Client: One isoleucine on a helix of my target is touched by all three binding loops of my nanobody. The target is an anti-sigma factor antagonist from Bacillaceae.

Its sequence is: MEEFVKVTKKRDGNVCTIYIDGFLDYSTIDPFTEEIISIEESVQQVIIDCSELEFIDSTGIGAIINLLHVSREKKFQIQLDGMNEAVKDLFQTIGLFEIMKSFNEGGN

The starting nanobody (VHH) is: QLQLVESGGGLVQAGGSMRLSCAASGSFSDFSDGWHRQAPGKQRELVAAILFGETTYDDSVKGRFTISRDNTKNTVYLQMNSLKVEDTAVYYCARIPLDRDNYAYWGQGTQVTVSS

Structure prediction before any mutation:
């Protein structure tokens, strides 16, 4: 059975919010990748809203890492919001929050 | 079945150095490796991690500790320099295969004791 994801992007001034609803994995990654590629140069902050994110695998996590590299190139800050406890615990254990902190501090 | 075995802990004087090793007995295509520690009466905390080639460190160890991986030996290391009494803890290695259930596999831990 195919997994579903819905990815939408909303811009409010200098802030771009990307909403992820569902499963972000190998089979569903393309819409998220497309939104990363389309982030405009004038964006100063990207918020990834994970409030409807149910599951994420290595492909999804790799896409977030790619977004960190894009943020360094395009000079915007990244923030993750709304993670459920399972996702938050995973990101905490693998060190993703600390990696993100380093990218935000190290070089905008 | 993935198994992780830590070694290299023990007693060291403050200012000294120590290297911890974590040998893994399984194979995964995508995973995160890390070192965590737990001092008496405290919750386990992340010390250092490797995720998709990115390394990160807790602020309390930055500049003193270095995480590295030897893929040919399937072994993760933590080089600890300029050790402080506050670094005293049981150190655990962890591997999280990121391809299915995201379950963390933990070693049994190795004690590091830093004396003043």
């Amino acid at each position: 059975m195919e997994e579903f994801v819905k990815v939408t992007k909303k811009r409010d001034g200098n802030v771009c919010t990307i909403y992820i609803d569902g499963f972000l994995d190998y089979s569903t990654i393309d819409p998220f990748t497309e939104e990363i590629i389309s982030i405009e140069e004038s964006v100063q902050q990207v918020i990834i809203d994970c409030s409807e994110l149910e599951f994420i695998d290595s492909t999804g996590i790799g896409a977030i890492i790619n977004l960190l590299h894009v943020s360094r190139e395009k000079k915007f800050q990244i923030q993750l919001d709304g993670m459920n406890e399972a996702v938050k615990d995973l990101f905490q254990t693998i060190g993703l929050f600390e990696i993100m902190k380093s990218f935000n501090e190290g070089g905008n | 079945q993935l198994q992780l075995v830590e070694s290299g802990g023990g007693l060291v004087q403050a200012g000294g150095s120590m290297r911890l090793s974590c040998a893994a007995s399984g194979s995964f295509s995508d995973f995160s490796d890390g070192w965590h520690r737990q001092a008496p009466g405290k919750q386990r905390e992340l010390v250092a991690a490797i995720l998709f080639g990115e390394t990160t460190y807790d602020d309390s160890v930055k500049g003193r500790f270095t995480i590295s991986r030897d893929n040919t030996k399937n072994t993760v290391y933590l080089q600890m320099n300029s050790l402080k009494v506050e670094d005293t803890a049981v150190y655990y290695c962890a591997r999280i295969p990121l391809d299915r259930d995201n379950y963390a596999y933990w070693g049994q831990g190795t004690q590091v004791t830093v004396s003043s």

Consultant: That is the target's Ile94, which forms a hydrophobic patch with Ile61, Leu96 and Ile99. Numbering runs sequentially along each chain, with no antibody scheme. All the structures and binding outcomes we discuss are computed, not measured.

Client: The first candidate puts glutamate in place of the binder's Leu51, a CDR2 residue resting on that patch.

Consultant: Predicted binding is far weaker than for the start, and no reliable pose emerges. Burying a charge among hydrophobic side chains is probably too costly.

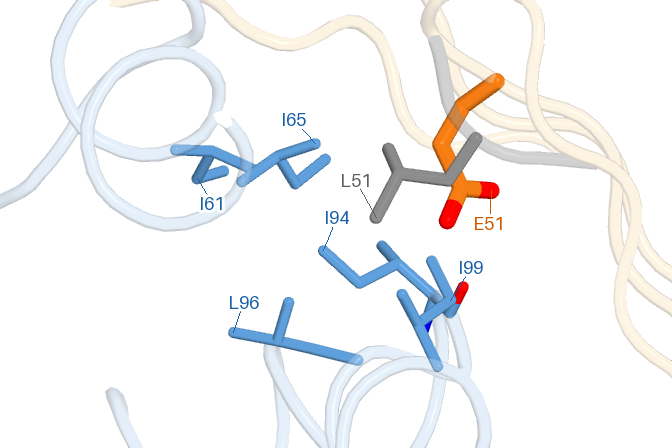
Glutamate (orange) in place of Leu51 (gray), with target residues Ile61, Ile65, Ile94, Leu96 and Ile99 in blue. Each close-up shows one of several predicted models, with close polar atoms joined by dashes; the text counts only contacts that most of the models share.

Client: What about phenylalanine in place of Ala49, in CDR2? The alanine just grazes the target's Ile94 and Gly95.

Consultant: That is expected to reduce affinity sharply. With no dependable pose, there are no contacts to explain why.

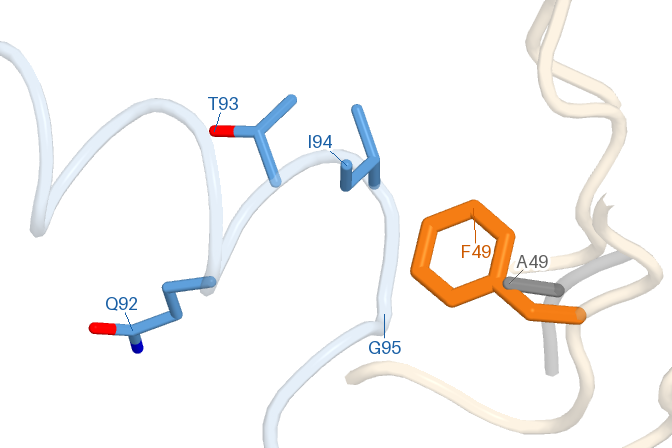
Phenylalanine in place of Ala49, beside target residues Gln92, Thr93, Ile94 and Gly95.

Client: In CDR3, Asn102 hydrogen-bonds to the backbone of the target's Ile56 and lies against Leu90. What does arginine do there?

Consultant: Predicted binding is essentially unchanged. Arginine keeps both interactions, which may be why, although some contacts shift elsewhere. Asparagine stays.

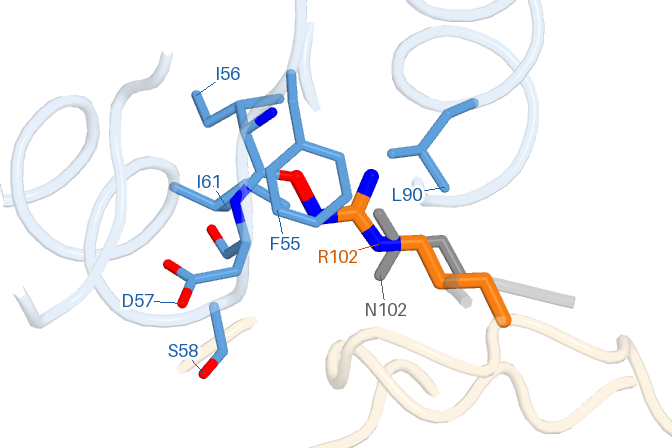
Arginine in place of Asn102, with target residues including Ile56 and Leu90.

Client: And tryptophan in place of Tyr57, a CDR2 residue that only brushes the target's Glu98?

Consultant: It scores level with the start and is not kept. Tryptophan hardly reaches Glu98 either, so the larger ring seems to add nothing.

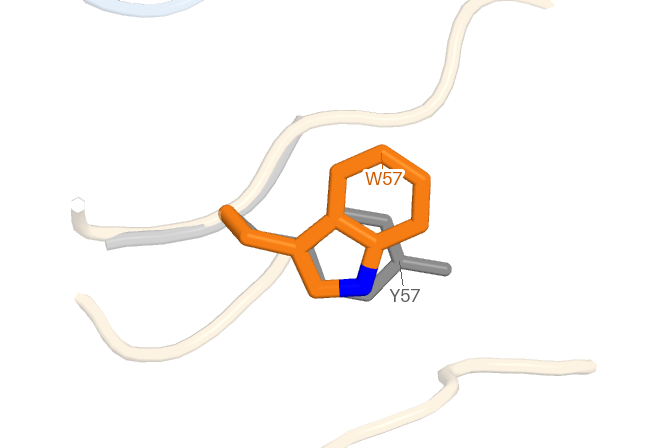
Tryptophan in place of Tyr57, with no target residue near enough to draw.

Client: Its neighbour Thr56 sits against the target's Gly95, Glu98 and Ile99. Suppose it becomes arginine.

Consultant: This candidate is expected to be a weaker binder, and its placement is uncertain. Arginine could in principle pair with Glu98, but the long side chain may not fit.

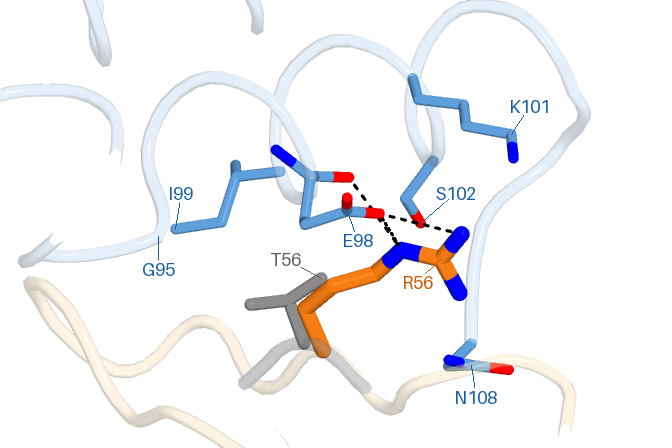
Arginine in place of Thr56, with target residues including Gly95, Glu98 and Ile99.

Client: How does serine fare in place of Arg100, in CDR3? The arginine scarcely meets the target's Phe55.

Consultant: Predicted binding stays about the same, so arginine remains. Serine's contact with Phe55 is just as faint, suggesting a peripheral position.

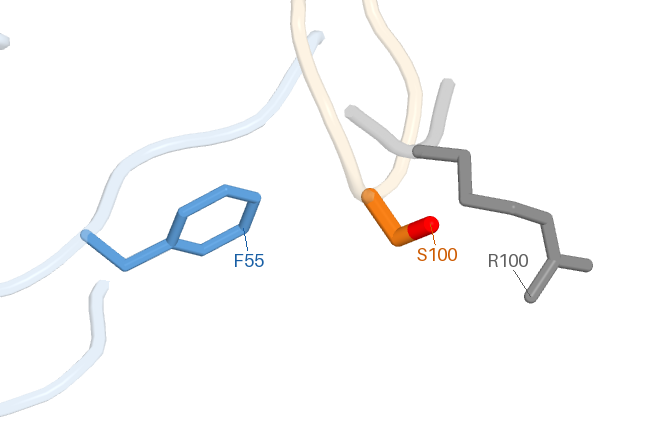
Serine in place of Arg100, near the target's Phe55.

Client: What if proline replaces Leu51, on the target's Ile61, Ile94, Leu96 and Ile99?

Consultant: It scores far below the start, without a trustworthy pose. Proline lacks leucine's reach and constrains the backbone, so it may both vacate the patch and distort CDR2.

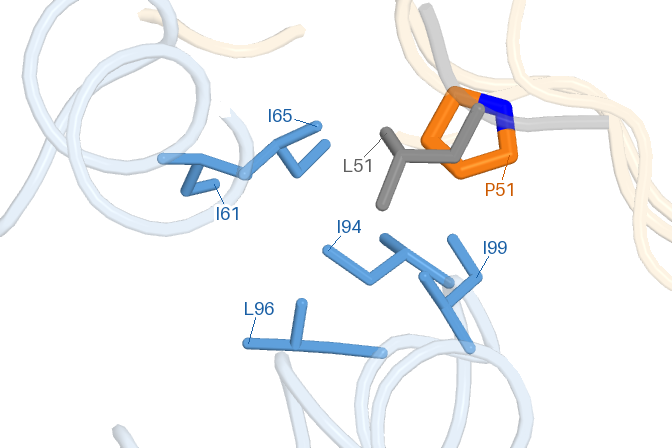
Proline in place of Leu51, facing target residues Ile61, Ile65, Ile94, Leu96 and Ile99.

Client: And phenylalanine in place of that leucine, against the same patch?

Consultant: Predicted binding is reduced, and the pose is unresolved. Being hydrophobic is apparently not enough: a flat, rigid ring may fit poorly where a branched side chain sits well.

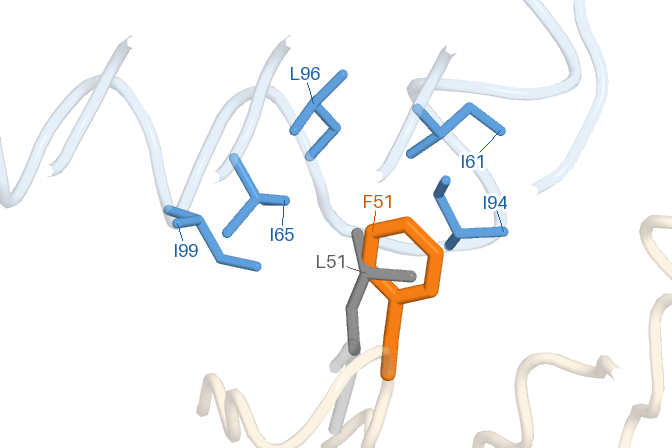
Phenylalanine in place of Leu51, facing target residues Ile61, Ile65, Ile94, Leu96 and Ile99.

Client: Back at Ala49, with its light touch on the target's Ile94 and Gly95, what does tryptophan do?

Consultant: Predicted binding is about unchanged. Tryptophan settles against the target's Thr93 and Ile94, while gains and losses elsewhere may cancel: the binder's Leu51, for instance, reaches Ile65 but leaves Leu96. Since this larger ring is tolerated, size alone cannot explain the phenylalanine result at position 49. The start remains the best design so far.

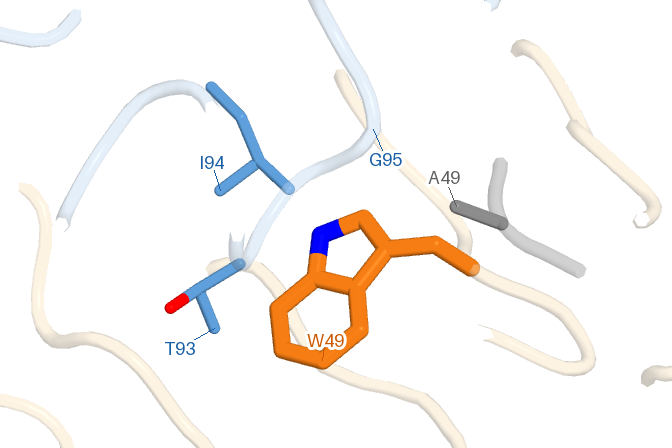
Tryptophan in place of Ala49, beside target residues Thr93, Ile94 and Gly95.

Client: Next is leucine in place of Phe52, in CDR2, whose ring lies on the target's Ser58, Ile61 and Gly62.

Consultant: This mutation is expected to enhance affinity, and it is carried forward. Leucine keeps Ile61 and trades Ser58 and Gly62 for Ile65. The binder's Leu51 and Glu54 also reach Ile65, though Glu54 loses the target's Phe103. The smaller side chain probably lets CDR2 fit the helix's isoleucines more closely.

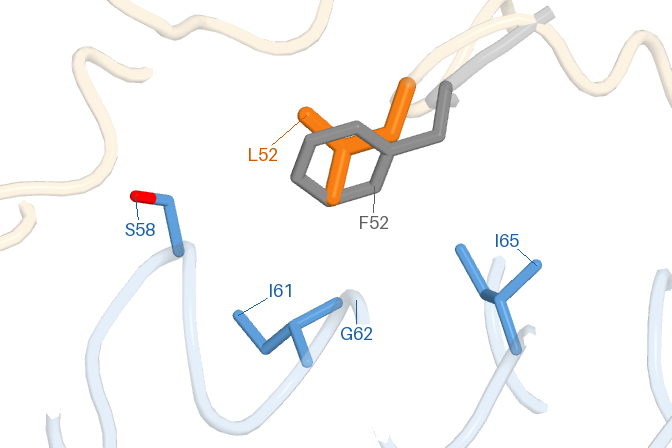
Leucine in place of Phe52, with target residues Ser58, Ile61, Gly62 and Ile65.

Client: With Leu52 present, Leu51 touches the target's Ile61, Ile65, Ile94, Leu96 and Ile99. How does phenylalanine at position 51 fare now?

Consultant: It scores far below the best design so far. The ring keeps the isoleucines but loses Leu96, which again suggests a poor fit, though that loss alone hardly explains so large a drop.

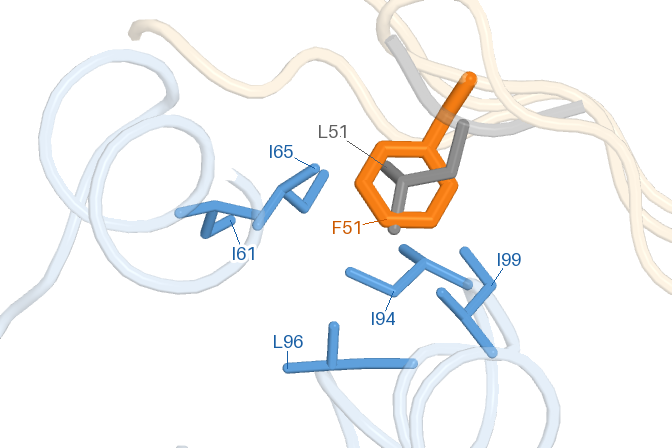
Phenylalanine in place of Leu51 in the Leu52 design, with target residues Ile61, Ile65, Ile94, Leu96 and Ile99.

Client: In the Leu52 design, Arg100 forms a salt bridge with the target's Glu3 and leans on Phe55. What happens with serine here?

Consultant: Predicted binding hardly moves, and arginine is retained. The salt bridge goes and the Phe55 contact fades, so both seem dispensable. Salt bridges exposed to water often contribute little.

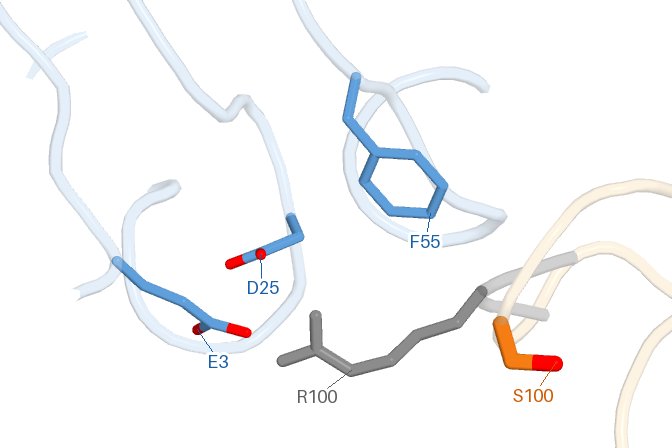
Serine in place of Arg100, with target residues Glu3, Asp25 and Phe55.

Client: And serine in place of the adjacent Asp99, which only skims the target's Phe55?

Consultant: That scores level with the best design so far and is not adopted. Serine is similarly remote from Phe55, so there is probably little to gain or lose.

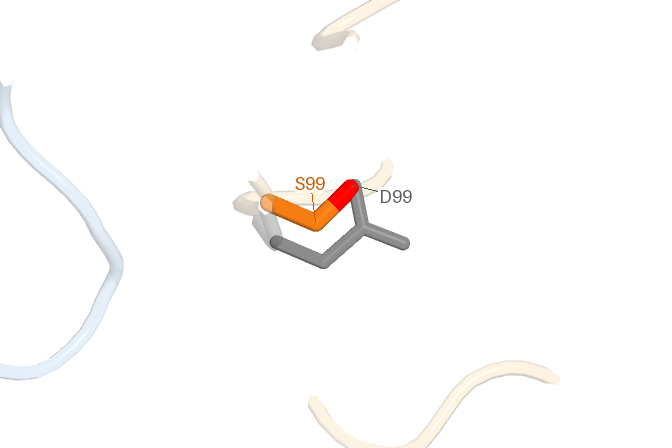
Serine in place of Asp99, with no target residue close enough to show.

Client: What about valine in place of Thr56, against the target's Gly95, Glu98 and Ile99?

Consultant: Predicted binding is much the same, so it is not taken up. Valine holds Glu98 and Ile99 but lets go of Gly95. It is about threonine's size, which suggests the hydroxyl matters little.

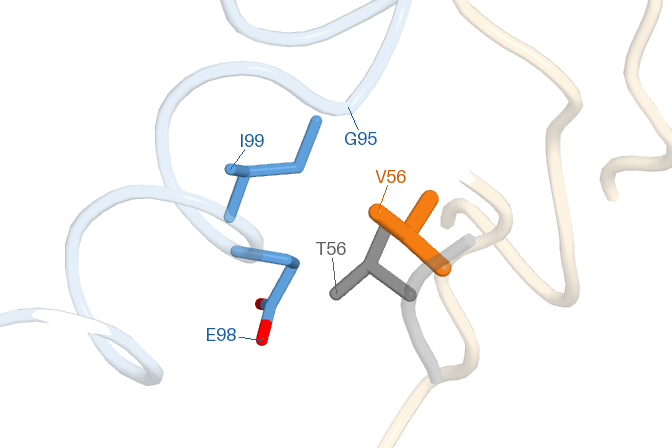
Valine in place of Thr56, beside target residues Gly95, Glu98 and Ile99.

Client: Then alanine in place of Thr56, starting from those same contacts?

Consultant: Predicted binding is improved, and Ala56 joins Leu52 in the best design so far. Alanine touches Glu98 and Ile99 just as valine does, so the contacts don't explain the difference. The binder's Asp59 even comes near a like charge, the target's Glu105. Still, arginine, valine and alanine together suggest that less bulk suits this spot.

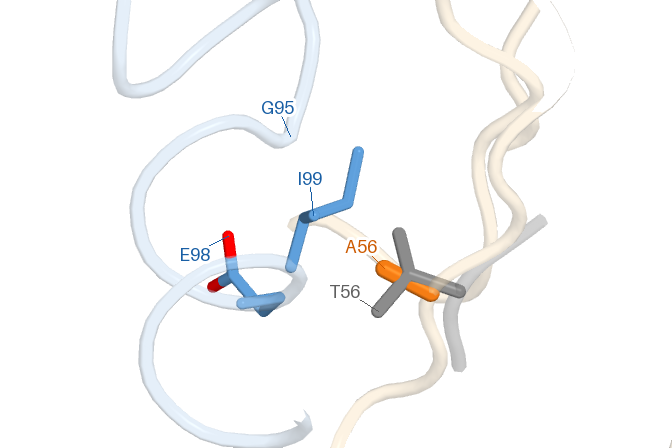
Alanine in place of Thr56, beside target residues Gly95, Glu98 and Ile99.

Client: Suppose phenylalanine now returns in place of Leu52, which rests on the target's Ile61 and Ile65.

Consultant: That is expected to be a weaker binder, so leucine stays. The ring goes back to Ser58, Ile61 and Gly62, and the binder's Leu51 and Glu54 lose Ile65 too. This mirrors the earlier swap and supports the idea that reaching Ile65 helps.

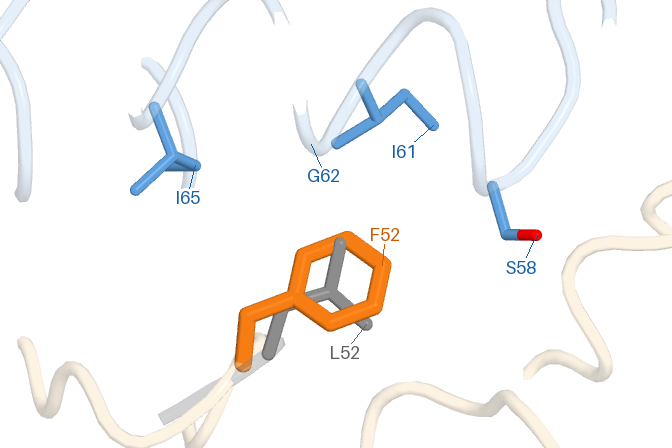
Phenylalanine in place of Leu52, with target residues Ser58, Ile61, Gly62 and Ile65.

Client: In CDR1, Asp30 sits against the target's Ser58 and hydrogen-bonds to it. What does serine do in its place?

Consultant: Predicted binding is stronger, and the mutation is kept. Ser30 has no lasting contact with the target, but its neighbour Phe31 now lies on Ser58 and Ile61. Meanwhile the binder's Ile96 leaves Thr93 and Ile94. The benefit is probably indirect: giving up a polar contact may let CDR1 bring a hydrophobic ring onto the helix.

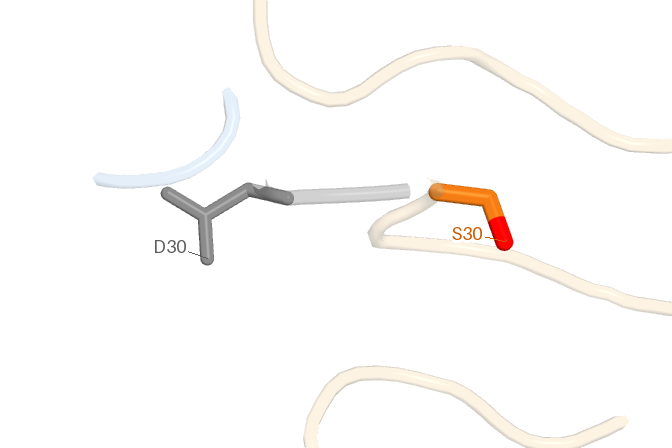
Serine in place of Asp30, with the old binder overlaid on the new pose and no target residue near enough to draw.

Client: And tyrosine in place of that Phe31, on the target's Ser58 and Ile61?

Consultant: It is expected to reduce affinity. Tyrosine makes no stable target contact. The binder's Ser30 picks up a hydrogen bond to Ser58, while Asn102 loses its bond to the Ile56 backbone. The added hydroxyl may be hard to bury against Ile61, displacing the ring.

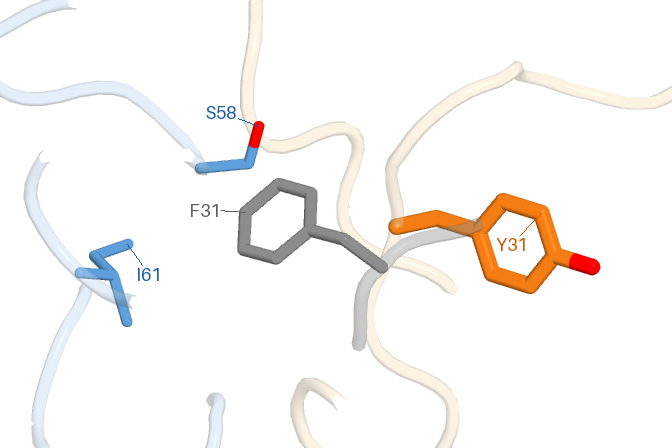
Tyrosine in place of Phe31, with target residues Ser58 and Ile61.

Client: Which design comes out best overall?

Consultant: The one with serine in place of Asp30, leucine in place of Phe52 and alanine in place of Thr56. Its predicted binding is far stronger than the start's, and its interface is modelled with confidence.

Its sequence is: QLQLVESGGGLVQAGGSMRLSCAASGSFSSFSDGWHRQAPGKQRELVAAILLGETAYDDSVKGRFTISRDNTKNTVYLQMNSLKVEDTAVYYCARIPLDRDNYAYWGQGTQVTVSS

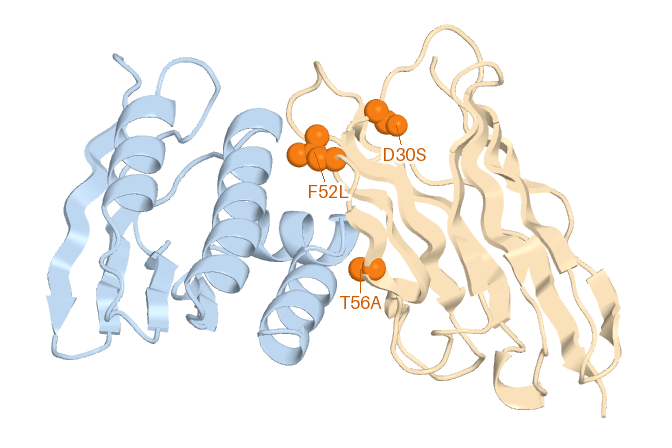
The whole final complex, with the target pale blue, the binder pale orange and the side chains of Ser30, Leu52 and Ala56 as orange spheres.

Client: So what does this target want from a binder?

Consultant: The predictions favor well-fitted hydrophobic side chains on its helices. Leucine at binder position 51 is central, covering the target's Ile61, Ile65, Ile94, Leu96 and Ile99. They also favor leucine at 52 against Ile61 and Ile65, a small alanine at 56 beside Glu98 and Ile99, and phenylalanine at 31 on Ser58 and Ile61, accompanied by serine at 30.

Polar contacts surround that core in the model. The binder's Glu54 pairs with His69, Asp59 with Lys101, His36 with the Thr93 backbone and Asn102 with the Ile56 backbone, though no candidate isolates their worth. The mutations at binder positions 57, 99, 100 and 102 make little predicted difference.

The predictions argue against glutamate, proline or phenylalanine at 51, phenylalanine at 49 or 52, arginine at 56 and tyrosine at 31. On this surface, they favor matching shape over adding bulk.